Side-chain substitutions in a minibinder modelled against an L,D-transpeptidase

The target was a bacterial L,D-transpeptidase, represented by this sequence: LDRANWYGSVTGWLILVDTSANRTLIFNRGNGTWVVNKDYSCTTGALWTPTVKGVFEVGLRGMSFGSGYTCWYWTQFYGDYLFHSVLYWPGSMTSIQDGRLGINASHGCVRLDIGNAKWIYDNIPSHTKVVVF

The starting minibinder had 83 residues: QSREERRFRRYMRSQEAFMRYLRSQGMEASEEEGRELRNLLLRKARRMGALFAFQYLPSLEEEARRSGRSFREVVREMLRRGQ

All structures and interface effects described here were computed rather than measured.

The first candidate carried Tyr56Thr in binder helix 4, where the tyrosine lay against target Leu60 and hydrogen-bonded to target Gln76. The modelled interface was essentially unchanged, and the starting design remained the running best. Threonine only grazed target Leu60, suggesting that the ring and its hydrogen bond were dispensable in this design.

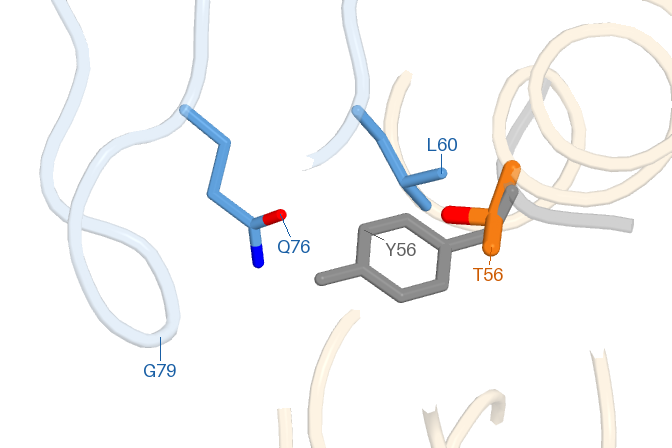
Tyr56Thr beside target Leu60, Gln76 and Gly79, with the old side chain gray, the new one orange and target residues blue. Each close-up shows one of several predicted models, with close polar atoms joined by dashes; the text follows the consensus of the predictions, so the two can differ.

Pro58Ala replaced a helix 4 residue that had no persistent contact with the target. The modelled interface improved, and this candidate became the running best. Alanine made no lasting contact either, and binder Tyr56 lost its bond to target Gln76. The benefit may have lain in the helix itself, since alanine supplies the backbone hydrogen-bond donor that proline lacks.

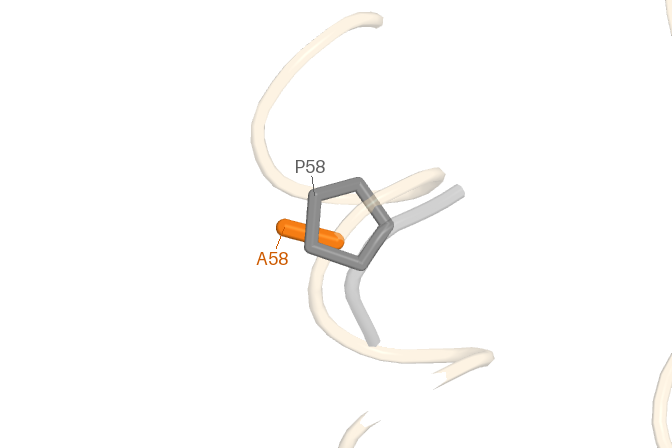
Pro58Ala, with no target residue near enough to be drawn.

Further along helix 4, Glu63Ala removed a side chain that rested on target Leu60 and hydrogen-bonded to target Ser126. The substitution was expected to reduce affinity and was dropped. Alanine scarcely reached the leucine and could not bond to the serine, losses that apparently outweighed new contacts from binder Ser59 to target Leu60 and Arg61.

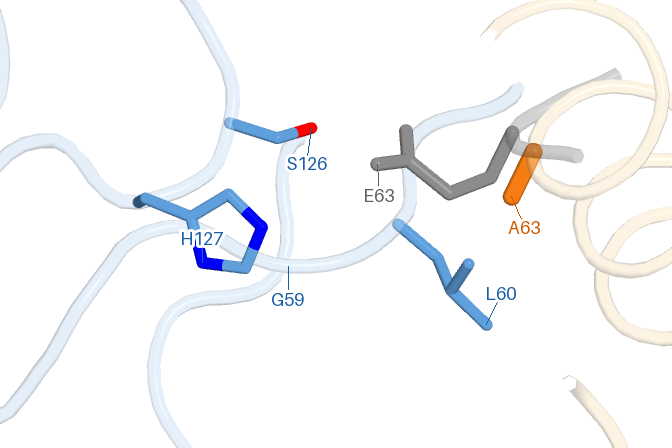
Glu63Ala with target Gly59, Leu60, Ser126 and His127.

Ser59Tyr/Gln83Leu changed a helix 4 serine that brushed target Leu60, Arg61 and Trp74, together with the binder's terminal glutamine, which touched target Tyr78 and hydrogen-bonded to target Gln76 and the Gly79 backbone. The modelled interface deteriorated, and neither substitution was kept. The tyrosine met target Gln76 and Gly79, bonding to the latter's backbone, while the leucine met target Tyr78 and Tyr81. The binder shifted, and its Tyr56, Leu60 and Glu63 all lost their packing against target Leu60, a plausible source of the decline.

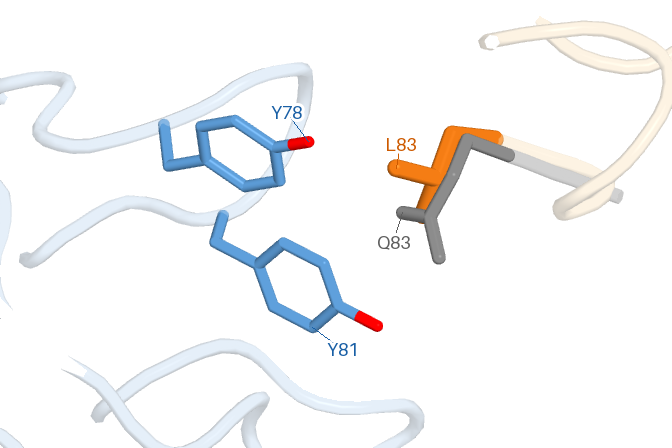
Gln83Leu near target Tyr78 and Tyr81, with the old binder superimposed on the new pose.

In helix 3, Met48Phe exchanged a methionine that sat against target Phe65 and Asp80. This was expected to enhance affinity and joined Pro58Ala in the running best. Phenylalanine retained those neighbours and also reached target Leu82 and Cys109, probably filling this largely nonpolar patch more completely. Elsewhere, binder Lys44 and Gln55 gained hydrogen bonds to the target backbone at Gly79 and Met63, respectively.

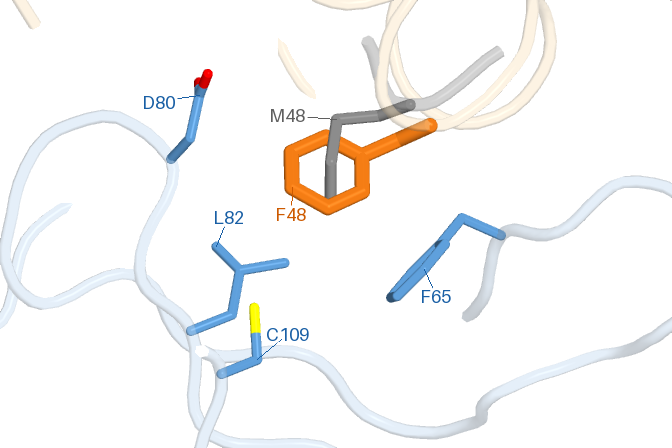
Met48Phe among target Phe65, Asp80, Leu82 and Cys109.

Glu28Asp/Ala50Asp altered a loop residue and a helix 4 residue, neither in regular contact with the target. The modelled interface improved, and both substitutions entered the running best. Neither aspartate engaged the target, but binder Tyr56 now leaned on target Trp74 and Gln76 and recovered its bond to the latter, while binder Met78 left target Leu60. The effect was presumably indirect and could not be assigned to either substitution alone.

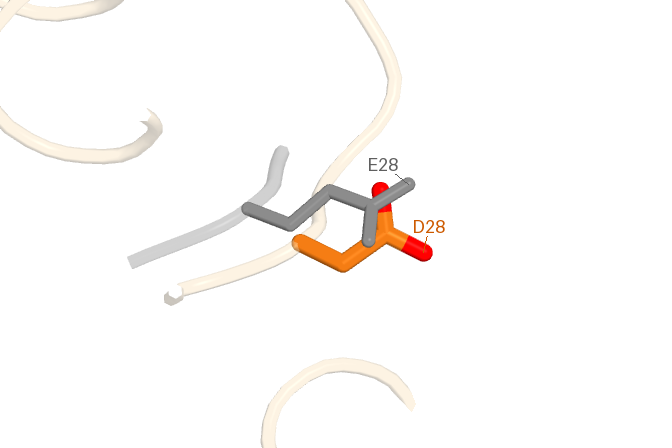
Glu28Asp, with no target residue within drawing range.

Phe52Lys replaced the helix 4 ring that nestled against target Phe65, Trp74 and Leu82. Predicted affinity fell sharply, and the running best stood. The candidate could not be placed reliably on the target, probably because a charged, flexible side chain was a poor partner for these hydrophobic residues.

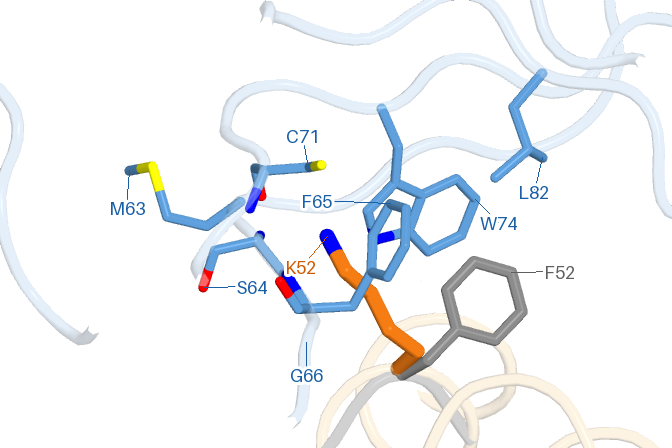
Phe52Lys superimposed on the earlier pose, with target residues including Phe65, Trp74 and Leu82.

Gln55Met, one turn along the helix, replaced a glutamine that lay along target Gly62 and Met63 and hydrogen-bonded to target Trp74 and the backbone of target Met63 and Ser64. The modelled interface deteriorated markedly, and the candidate was discarded. Methionine found no stable contact. Although similar in length, it lacks the amide that apparently anchored this part of the helix.

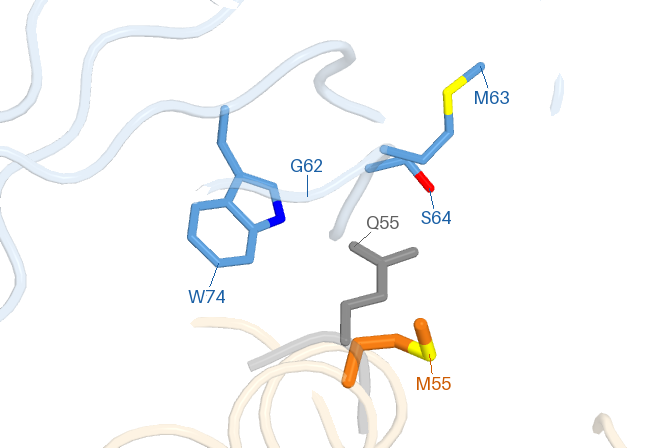
Gln55Met with target Gly62, Met63, Ser64 and Trp74.

Asp28Arg/Gln55Glu made the same hydrogen-bonding glutamine acidic and reversed the charge of a loop residue outside the interface. The pair was expected to reduce affinity and was not retained. Glutamate kept the glutamine's partners, but binder Tyr56 left target Trp74, and binder Arg66 came near the likewise positive target Arg61. A carboxylate, unable to donate hydrogen bonds, may have suited the site less well than an amide, although the loop substitution could also have contributed.

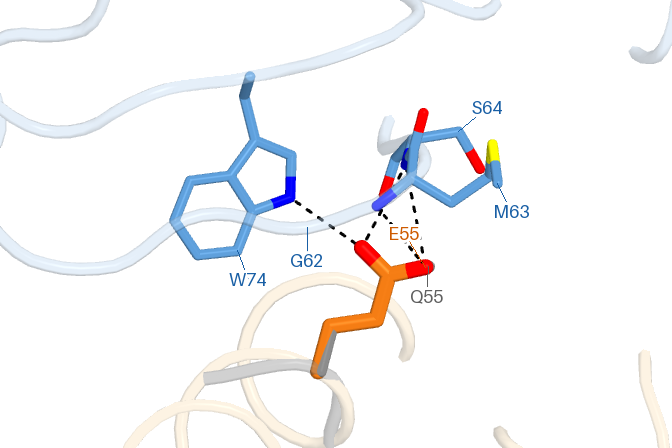
Gln55Glu beside target Gly62, Met63, Ser64 and Trp74.

Leu60Val/Gln83His shortened the binder's helix 4 leucine, which touched the target's own Leu60, and replaced the glutamine bonded to target Gln76 and Gly79. A large deterioration of the modelled interface followed, leaving the running best unchanged. Valine hardly reached the target leucine. Histidine lay against target Gln76 and Tyr78 but kept only the bond to Gly79, and binder Gln55 lost its hold on target Gly62 and Met63. Either substitution could have been responsible.

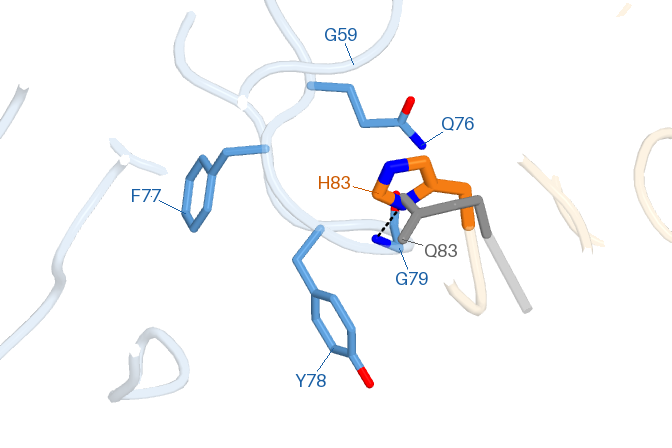
Gln83His with target residues including Gln76, Tyr78 and Gly79.

Arg69Asn changed a binder loop residue that only skimmed target His127. Predicted affinity stayed about level, and the running best kept its arginine. Asparagine had no regular target partner, consistent with a peripheral position that contributed little.

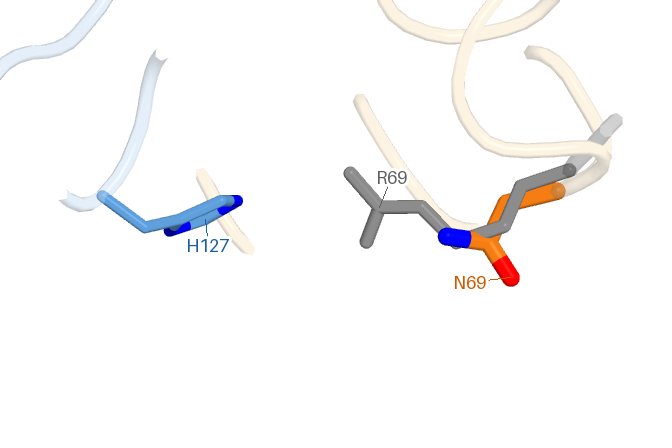
Arg69Asn near target His127.

Lys44His/Leu60Tyr replaced the helix 3 lysine, which formed a salt bridge with target Asp80 and bonded to the target Gly79 backbone, along with the leucine facing target Leu60. The modelled interface deteriorated severely, and the pair was rejected. No dependable binding arrangement emerged. Loss of the charge pair, crowding by the larger tyrosine, or both might have been the cause.

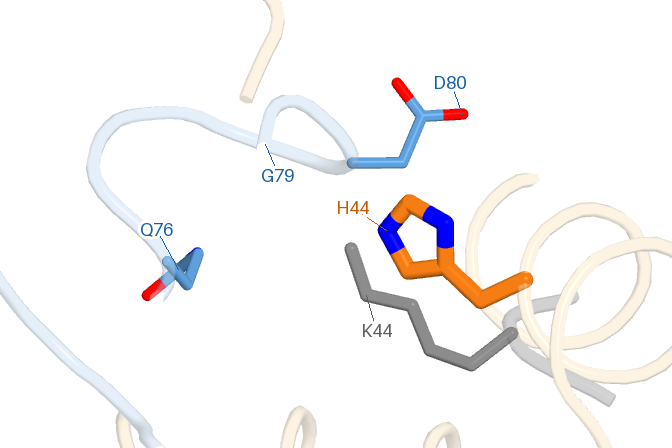
Lys44His with target Gln76, Gly79 and Asp80.

Phe48Arg/Gln55Phe exchanged the ring contacting target Phe65, Asp80, Leu82 and Cys109, and the glutamine bonded to target Met63, Ser64 and Trp74. This candidate was expected to reduce affinity greatly and was set aside. Arginine touched target Phe65 and bonded to the Asp80 backbone but missed Leu82 and Cys109. The new phenylalanine covered target Gly62, Met63 and Trp74 without hydrogen bonds. Each site thus appeared to have lost the chemistry that suited it.

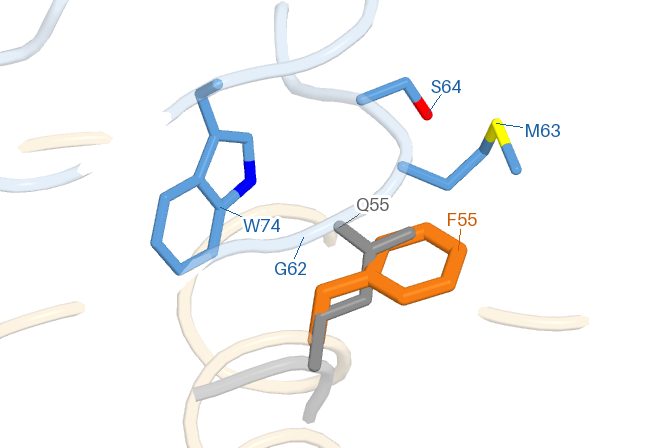
Gln55Phe beside target Gly62, Met63, Ser64 and Trp74.

Leu51Asp/Gln83Val involved a helix 4 leucine in glancing contact with target Ser64, and again the terminal glutamine bonded to target Gln76 and Gly79. The modelled interface deteriorated substantially, so neither was carried forward. Aspartate made no lasting contact, valine merely rested on target Gly79, and binder Gln55 and Tyr56 lost some packing. The missing terminal hydrogen bonds may have mattered, as may the new charge at the interface edge.

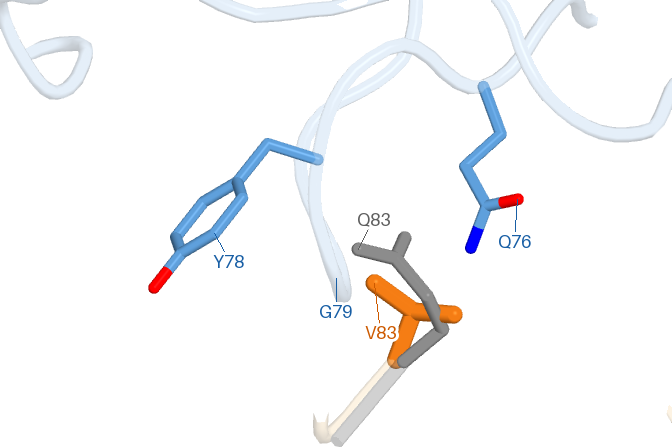
Gln83Val with target Gln76, Tyr78 and Gly79.

Phe52Val/Glu63Thr shrank both the residue set against target Phe65, Trp74 and Leu82 and the one bonded to target Ser126. A steep drop in affinity was predicted, and the running best was retained. The binder's position on the target became uncertain. Valine was perhaps too small for the hydrophobic patch, though the loss of glutamate, or two β-branched residues in one helix, could also have contributed.

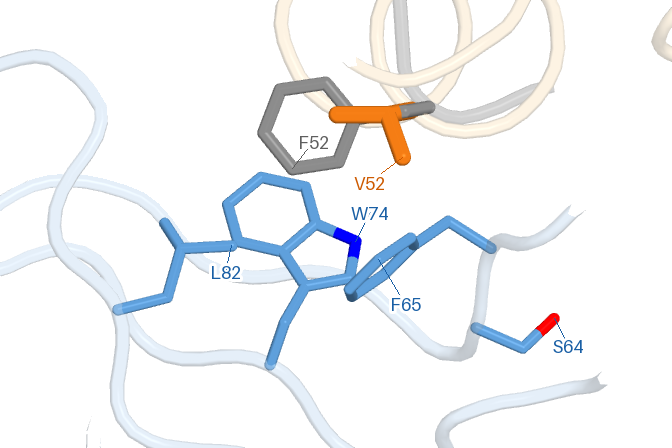
Phe52Val superimposed on the earlier pose, with target Ser64, Phe65, Trp74 and Leu82.

Lys44Gln changed only the lysine that engaged target Asp80 and Gly79. The modelled interface deteriorated drastically, and the lysine was kept. With this neutral residue the candidate had no reliable placement, which suggested that polarity alone could not replace a positive charge opposite the aspartate.

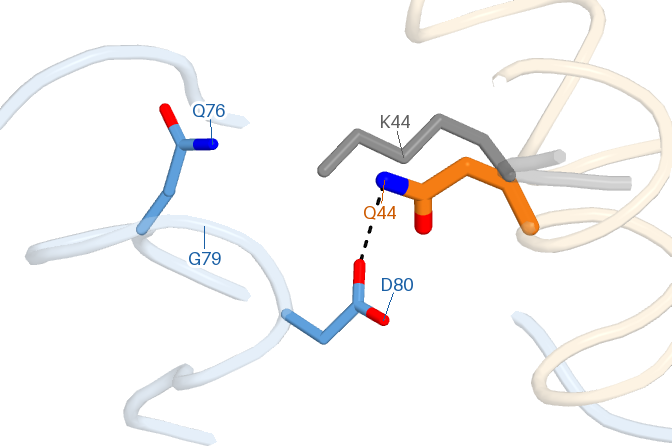
Lys44Gln near target Gln76, Gly79 and Asp80.

Phe48Arg, now on its own, removed the ring adjoining target Phe65, Asp80, Leu82 and Cys109. It was expected to reduce affinity considerably and was not adopted. Arginine again touched target Phe65 and bonded to the Asp80 backbone without engaging Leu82 or Cys109, and binder Tyr56 lost packing against target Trp74 and Gln76. Despite the nearby acid, this site seemed to favor nonpolar bulk.

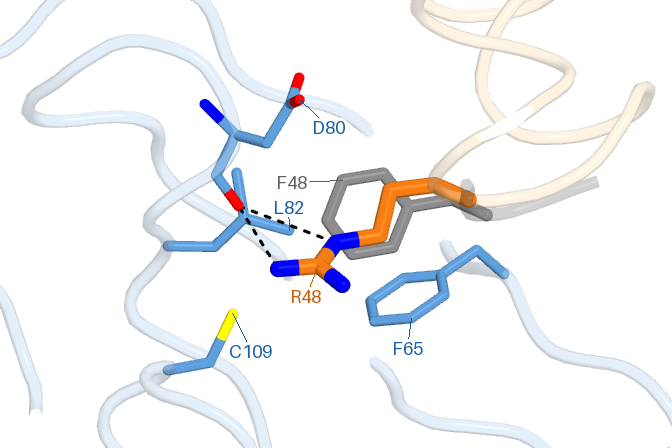
Phe48Arg among target Phe65, Asp80, Leu82 and Cys109.

The best design overall carried Glu28Asp/Met48Phe/Ala50Asp/Pro58Ala, and its confidently modelled interface was far better than that of the starting design. Its sequence was: QSREERRFRRYMRSQEAFMRYLRSQGMDASEEEGRELRNLLLRKARRFGDLFAFQYLASLEEEARRSGRSFREVVREMLRRGQ

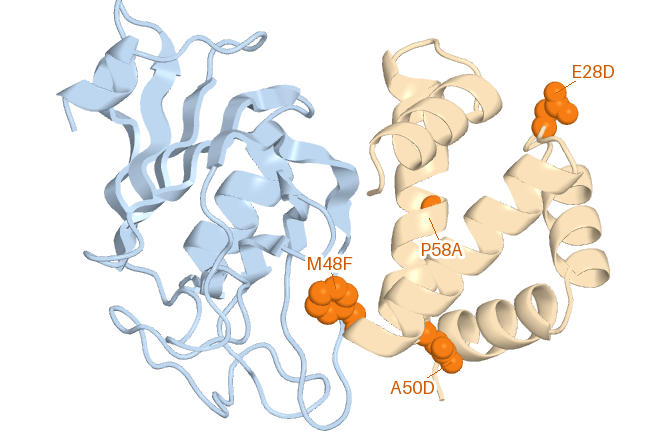
The final complex, with the target pale blue, the binder pale orange and side chains that differ from the start as orange spheres.

Taken together, the predictions favored an interface carried by binder helices 3 and 4. They called for phenylalanines at positions 48 and 52 to cover the target's Phe65, Trp74, Leu82 and Cys109, a positive lysine at 44 opposite target Asp80, and a neutral glutamine at 55 to bond with target Trp74 and the backbone of Met63 and Ser64. Binder Glu63, bonded to target Ser126, was preferred to alanine. Binder Ser59, Leu60 and Gln83 also seemed worth keeping, although they were changed only in paired substitutions, whereas positions 56 and 69 each tolerated the one replacement tried. Away from the contacts, the predictions favored alanine over proline at 58 and the aspartates at 28 and 50 as a pair. They disfavored positive charge in place of either phenylalanine, nonpolar side chains at 55, and loss of the charge at 44.